User: The target is a large polyvalent protein associated domain-containing protein from Acidithiobacillus, possibly just one domain of it.

Target sequence: MAIMTQEKKATIATELKKFMPKDWKYSLSVRHHSEIVMIIRSAPIDLLEASGHAGDKECRVSRYFRPAELFPKNPELAELFGKIKDALNLGNYDKSDVMTDYFDVGHYVDLRIGKWDKPFQIAA

Starting nanobody, numbered sequentially: QVQLQESGGGLVQAGSSLRLACAATGSTSGIILMGWYRQAPGKQRGMVAIIDINGNTDYADSVKGRFTISRDNAKNTVYLQMNSLKPEDTATYYCHALSEDLSSDDPDLIDYWGQGTQVTVSS

Model: Every structure and outcome here comes from a prediction, with no binding measurements behind it.

User: The first round changes the binder's isoleucine 32 to leucine and proline 107 to methionine. Ile32 grazes the target's Ala10 and Ala13, and Pro107 rests on its Ser29. Does this variant hold on more tightly?

Model: Seemingly yes, as modelled, and it becomes the working design. Leu32 only brushes the target's Lys9 and Ala13. Met107 keeps the Ser29 contact and adds a backbone hydrogen bond to the target's Leu28. Unlike proline, methionine has a backbone NH to donate, which may help, though the two substitutions share the credit.

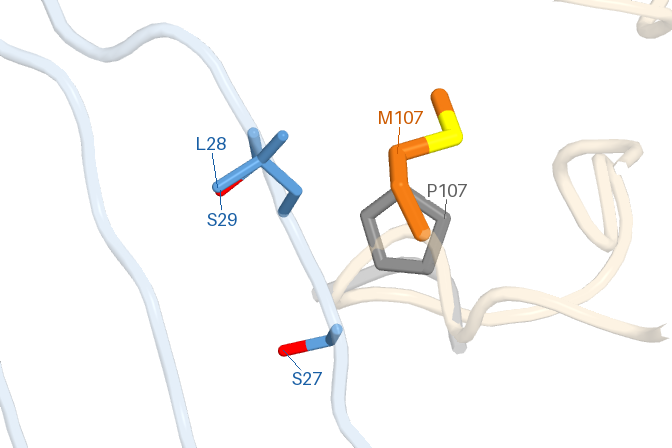
Proline 107 to methionine beside the target's Ser27, Leu28 and Ser29, with the old side chain gray, the new one orange and target residues blue. Each close-up shows one of several predicted models, with close polar atoms joined by dashes; only those that persist from model to model count as bonds in the text.

User: Would methionine 107 to glycine, removing the side chain that lies on the target's Ser29, be a step backward?

Model: No, the prediction is more like standing still, so Met107 stays. Glycine loses the Ser29 packing but keeps the backbone bond to Leu28, suggesting that the main chain matters more here than the side chain.

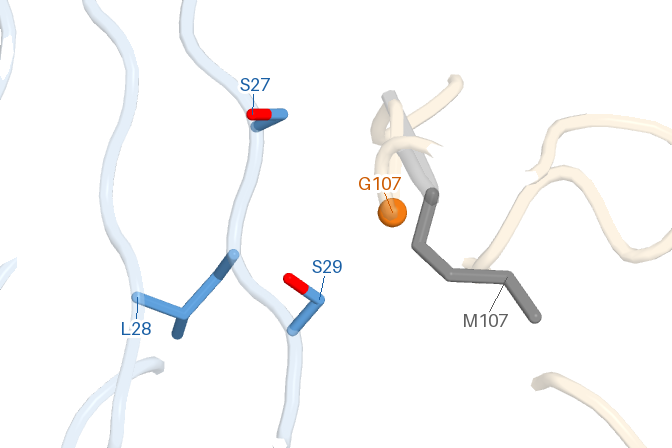
Methionine 107 to glycine, with the target's Ser27, Leu28 and Ser29.

User: The binder's Asp58, in CDR2, packs against the target's Lys18. What is the expected outcome of aspartate 58 to valine?

Model: Probably improved binding, and Val58 joins the working design. Valine also packs on Lys18, and the binder's Leu98 gains contact with the target's Lys17. Aspartate's salt bridge to Lys18 is already absent after the first round, so a nonpolar group may be a better partner for the lysine's hydrocarbon stem.

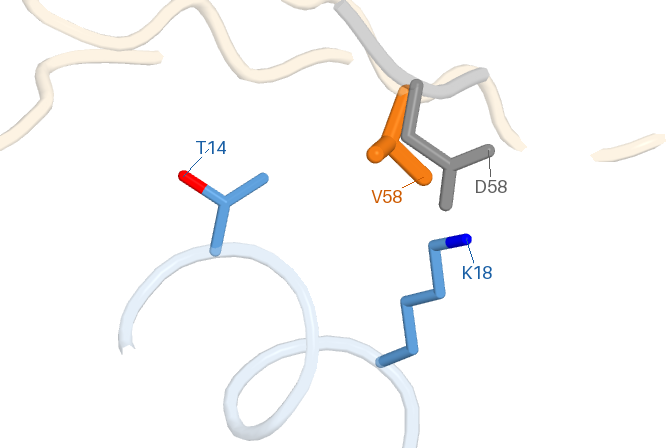
Aspartate 58 to valine, with the target's Thr14 and Lys18.

User: The binder's Asp52 hydrogen-bonds to the target's Thr14, and Leu98 leans on its Lys17. What would you expect from aspartate 52 to phenylalanine with leucine 98 to aspartate?

Model: Expect much weaker binding, likely. No reliable complex emerges, and the pair is dropped. Phenylalanine cannot replace the hydrogen bond and may crowd the target's helix, while aspartate gives up nonpolar packing. Either could be responsible.

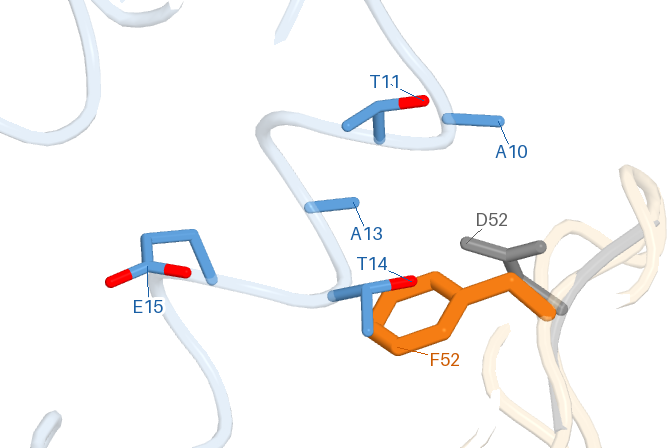
Aspartate 52 to phenylalanine, overlaid on the earlier pose, with the target's Ala10, Thr11, Ala13, Thr14 and Glu15.

User: The binder's Met107 bonds to the target's Leu28 backbone and touches its Ser29. Does returning methionine 107 to proline give a tighter hold?

Model: Seemingly not; the predicted grip loosens, and methionine is kept. Proline still touches Ser29, but the Leu28 bond disappears, as does the salt bridge from the binder's Asp106 to the target's Arg41. Since glycine is tolerated, the missing backbone NH is a plausible cause.

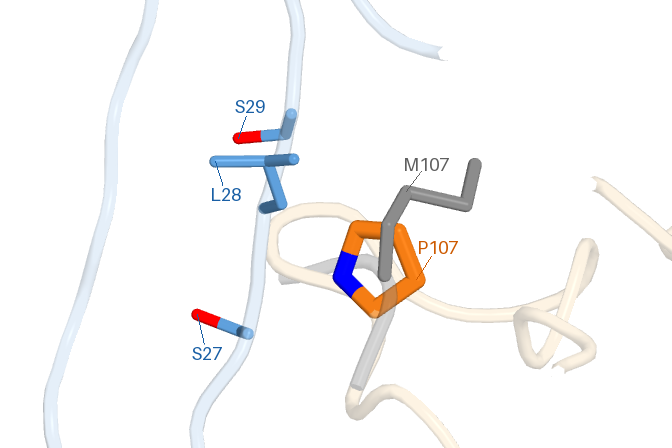
Methionine 107 to proline, with the target's Ser27, Leu28 and Ser29.

User: The binder's Ile53 sits on the target's Ala10. Leu109 packs on the target's Tyr26 and Leu28 and shares a backbone bond with Tyr26. Would isoleucine 53 to methionine with leucine 109 to tyrosine be a step backward?

Model: Yes, predicted binding worsens sharply, with no dependable docking, so neither is adopted. Tyrosine may be too large for the space beside the target's strand, or flexible methionine may sit poorly on Ala10. This round cannot separate them.

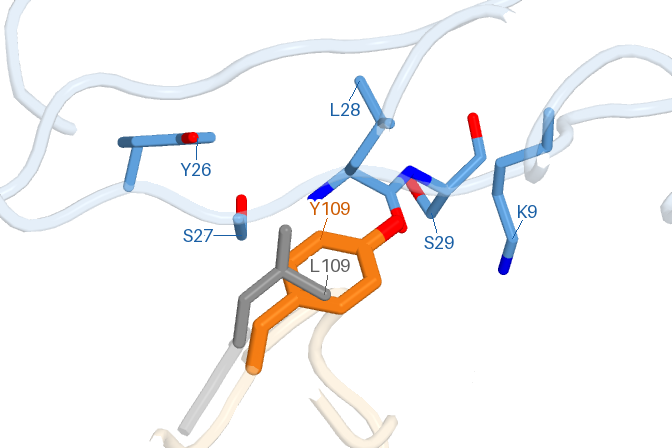
Leucine 109 to tyrosine, overlaid on the earlier pose, with the target's Lys9, Tyr26, Ser27, Leu28 and Ser29.

User: The binder's Asn56 hydrogen-bonds to the target's Thr11. What is the expected outcome of asparagine 56 to arginine?

Model: Probably unchanged binding, so Asn56 remains. Arginine trades the Thr11 bond for packing and a salt bridge with the target's Glu15, but also brings positive charge close to its Lys18. The gains and costs may cancel.

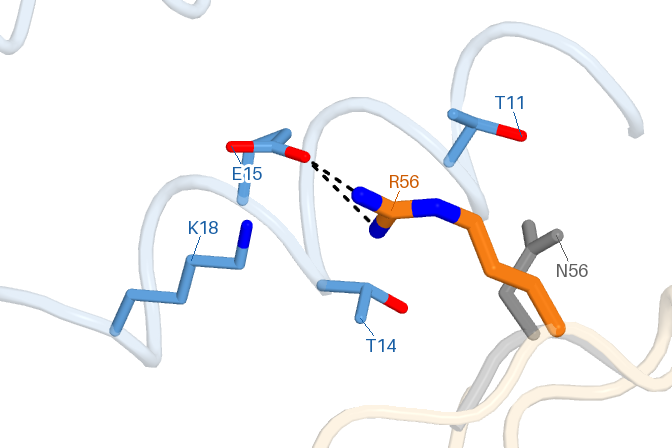
Asparagine 56 to arginine, with the target's Thr11, Thr14, Glu15 and Lys18.

User: In CDR1, Leu32 skims the target's Ala10 and Ala13, while Leu33 packs on its Ala13, Thr14 and Lys17. What would you expect from leucine 32 to isoleucine with leucine 33 to tyrosine?

Model: Expect far weaker binding, likely, as the model cannot place the binder with confidence. Both leucines stay. The starting design docks with Ile32, so suspicion falls on Tyr33, whose ring may not fit against the helix.

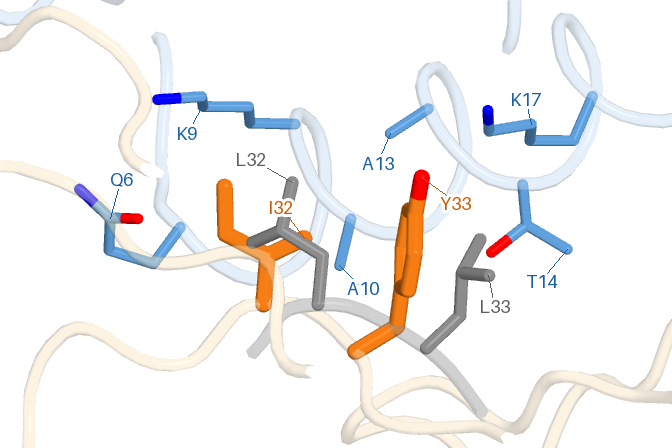
Leucine 32 to isoleucine and leucine 33 to tyrosine, with the target's Gln6, Lys9, Ala10, Ala13, Thr14 and Lys17.

User: Now leucine 109 to methionine, at the CDR3 residue lying on the target's Tyr26 and Leu28. Does that variant hold on more tightly?

Model: Seemingly not; its computed grip loosens, and Leu109 is retained. Methionine keeps the backbone bond and packing with Tyr26 but touches the target's Ser27 in place of Leu28. The binder's Met107 also loses its bond to Leu28. Leucine's branched shape may seat this loop better.

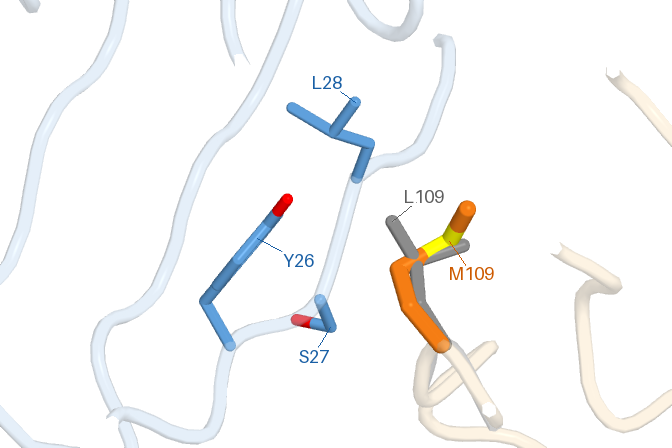
Leucine 109 to methionine, with the target's Tyr26, Ser27 and Leu28.

User: Would leucine 33 to phenylalanine alone, where the binder meets the target's Ala13, Thr14 and Lys17, be a step backward?

Model: Yes, modelled binding worsens greatly, leaving no credible pose, and the substitution is rejected. Phenylalanine is hydrophobic like leucine, so size or shape is the likely problem. That fits the tyrosine result too.

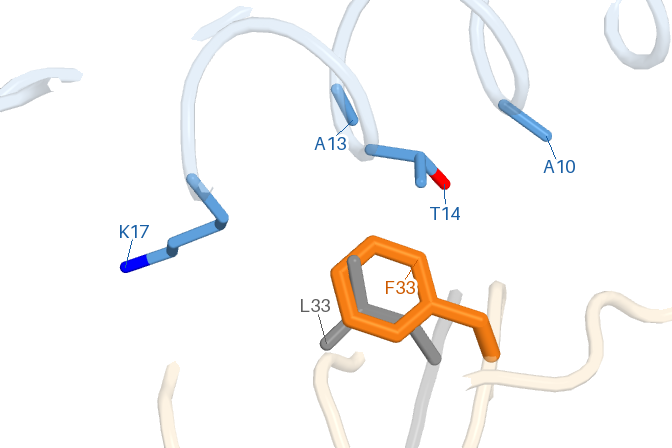
Leucine 33 to phenylalanine, with the target's Ala10, Ala13, Thr14 and Lys17.

User: The binder's Leu32 makes only glancing contact with the target's Ala10 and Ala13. What is the expected outcome of leucine 32 to tryptophan?

Model: Probably much diminished binding. The prediction finds no settled arrangement, so Leu32 stays. Light contact need not mean spare room: the large indole ring may collide with the helix or distort CDR1.

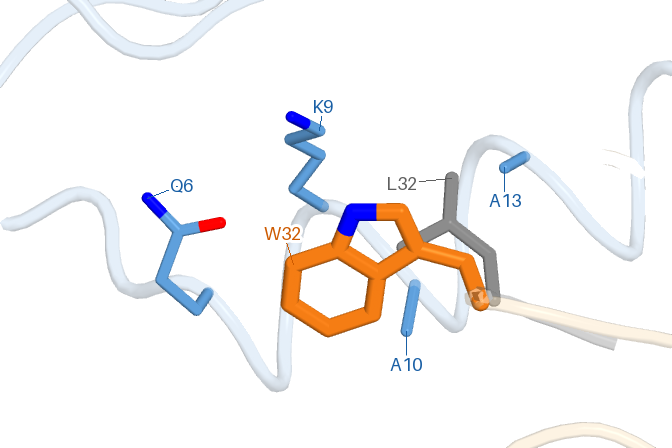
Leucine 32 to tryptophan, with the target's Gln6, Lys9, Ala10 and Ala13.

User: The binder's Asp52 bonds to the target's Thr14, and Asp108 forms a salt bridge with its Arg41. What would you expect from aspartate 52 to glutamate with aspartate 108 to glutamate?

Model: Expect far weaker binding, likely, with no trustworthy complex, so the working design is unchanged. Both charges are preserved, which points to reach. An extra methylene could misplace the Thr14 bond, though position 108 may also contribute.

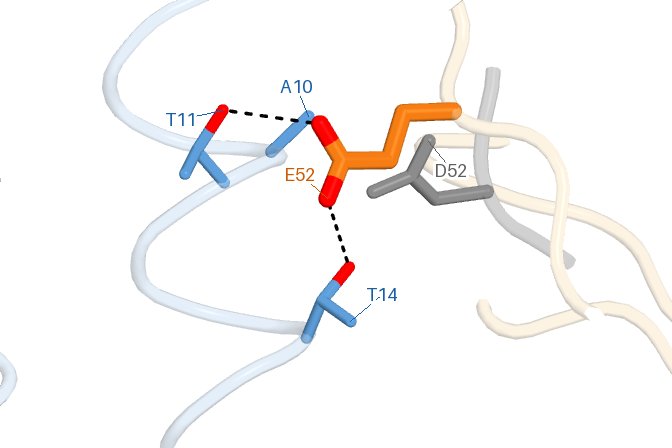
Aspartate 52 to glutamate, with the target's Ala10, Thr11 and Thr14.

User: Next come leucine 33 to aspartate and aspartate 108 to leucine, replacing the binder's contacts with the target's Ala13, Thr14 and Lys17 and its bridge to Arg41. Does this variant hold on more tightly?

Model: Seemingly not; the predicted grip loosens drastically, no convincing pose remains, and both are discarded. Burying a charge where leucine packs is probably costly, and Leu108 cannot form a salt bridge. Their separate effects are unknown.

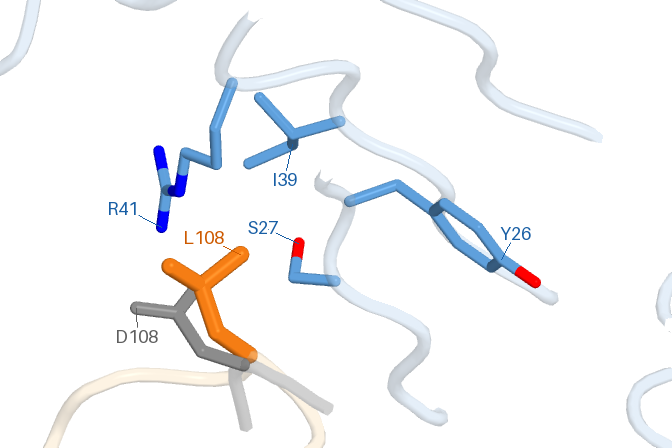
Aspartate 108 to leucine, overlaid on the earlier pose, with the target's Tyr26, Ser27, Ile39 and Arg41.

User: Would leucine 33 to serine with methionine 107 to proline be a step backward? The old residues meet the target's helix around Thr14 and its strand at Leu28 and Ser29, respectively.

Model: Yes, computed binding worsens severely, with no reliable placement, and neither is kept. Proline alone does less harm, so serine probably adds to the damage, being too small and polar to replace leucine's packing.

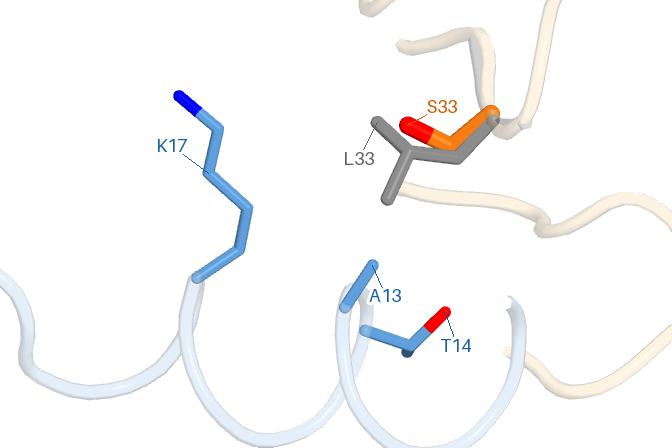
Leucine 33 to serine, overlaid on the earlier pose, with the target's Ala13, Thr14 and Lys17.

User: The binder's Leu32 lightly touches the target's Ala10 and Ala13. Asp106 forms salt bridges with the target's Arg41 and Lys115, packs on Ile39 and bonds to Ser27 through a backbone atom. What is the expected outcome of leucine 32 to phenylalanine with aspartate 106 to glutamate?

Model: Probably greatly diminished binding. The model yields no dependable complex, so neither carries forward. Phe32 may crowd the site as tryptophan seems to, or the longer Glu106 may upset its network of contacts.

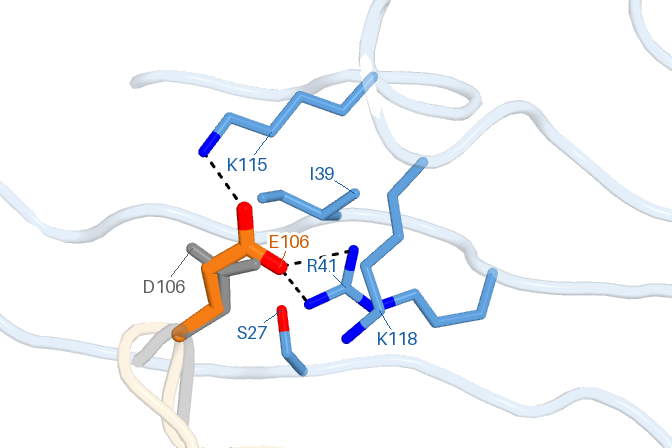
Aspartate 106 to glutamate, with the target's Ser27, Ile39, Arg41, Lys115 and Lys118.

User: The binder's Asp108 pairs with the target's Arg41, while Ile110 has no consistent target contact. What would you expect from aspartate 108 to glutamine with isoleucine 110 to glutamate?

Model: Expect stronger binding, probably, and both enter the working design. Gln108 gives up the salt bridge and only brushes the target's Ser27, Leu28 and Ser29, while Glu110 has no steady partner. The pose shifts: the binder's Ser29 gains a hydrogen bond to the target's Gln6, and Leu32 settles on Gln6 and Lys9. Meanwhile, the binder's Asn56, Leu98 and Asp106 lose contact with Thr11, Lys17 and Ile39, respectively. The new residues' own contacts do not explain the gain, which may come from the repositioning.

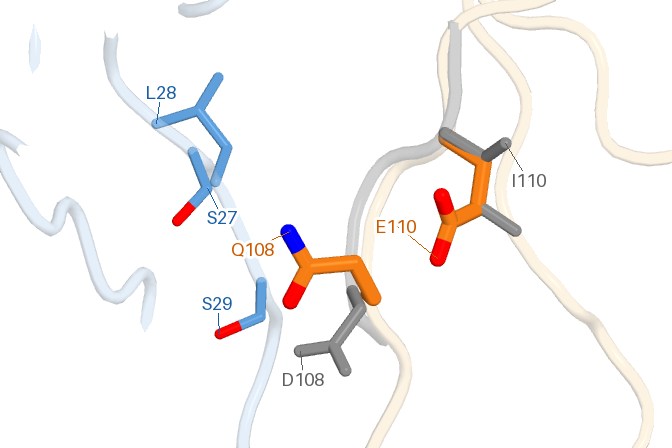
Aspartate 108 to glutamine and isoleucine 110 to glutamate, with the old binder overlaid on the new pose beside the target's Ser27, Leu28 and Ser29.

User: Which design is best overall?

Model: The one carrying Leu32, Val58, Met107, Gln108 and Glu110. It is predicted to bind far better than the start, though its modelled interface earns only moderate confidence.

Final sequence: QVQLQESGGGLVQAGSSLRLACAATGSTSGILLMGWYRQAPGKQRGMVAIIDINGNTVYADSVKGRFTISRDNAKNTVYLQMNSLKPEDTATYYCHALSEDLSSDDMQLEDYWGQGTQVTVSS

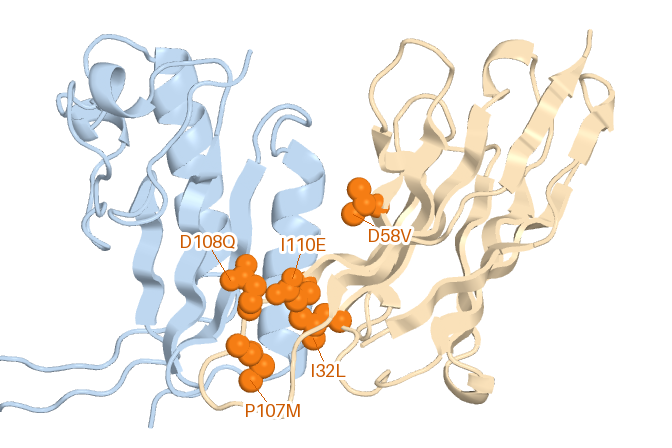
The whole final complex, with the target pale blue, the binder pale orange and side chains that differ from the start as orange spheres.

User: What does this target want from a binder?

Model: The predictions favor compact nonpolar side chains along the target's helix from Gln6 to Lys18: the binder's Leu32, Leu33, Ile50, Ile53 and Val58. Polar partners surround them, with Asp52 bonding to the target's Thr14, Asn54 to Glu7 and Thr11, framework Tyr37 to Lys17, and Glu100 to Gln6 and Lys9. Several of these are never varied, so their importance is inferred from the pose.

In CDR3, the predictions favor leucine at 109 and a residue with a backbone NH at 107. After the shift, Leu109 makes the backbone bond to the target's Leu28, and Met107 packs on its His33. The salt bridge from 108 appears dispensable, at least alongside Glu110.

The predictions argue against aromatic rings at 32 and 33, proline at 107 and methionine at 109. Small polar or charged residues at 33 and larger ones at 52 also look risky, though that evidence comes only from paired substitutions.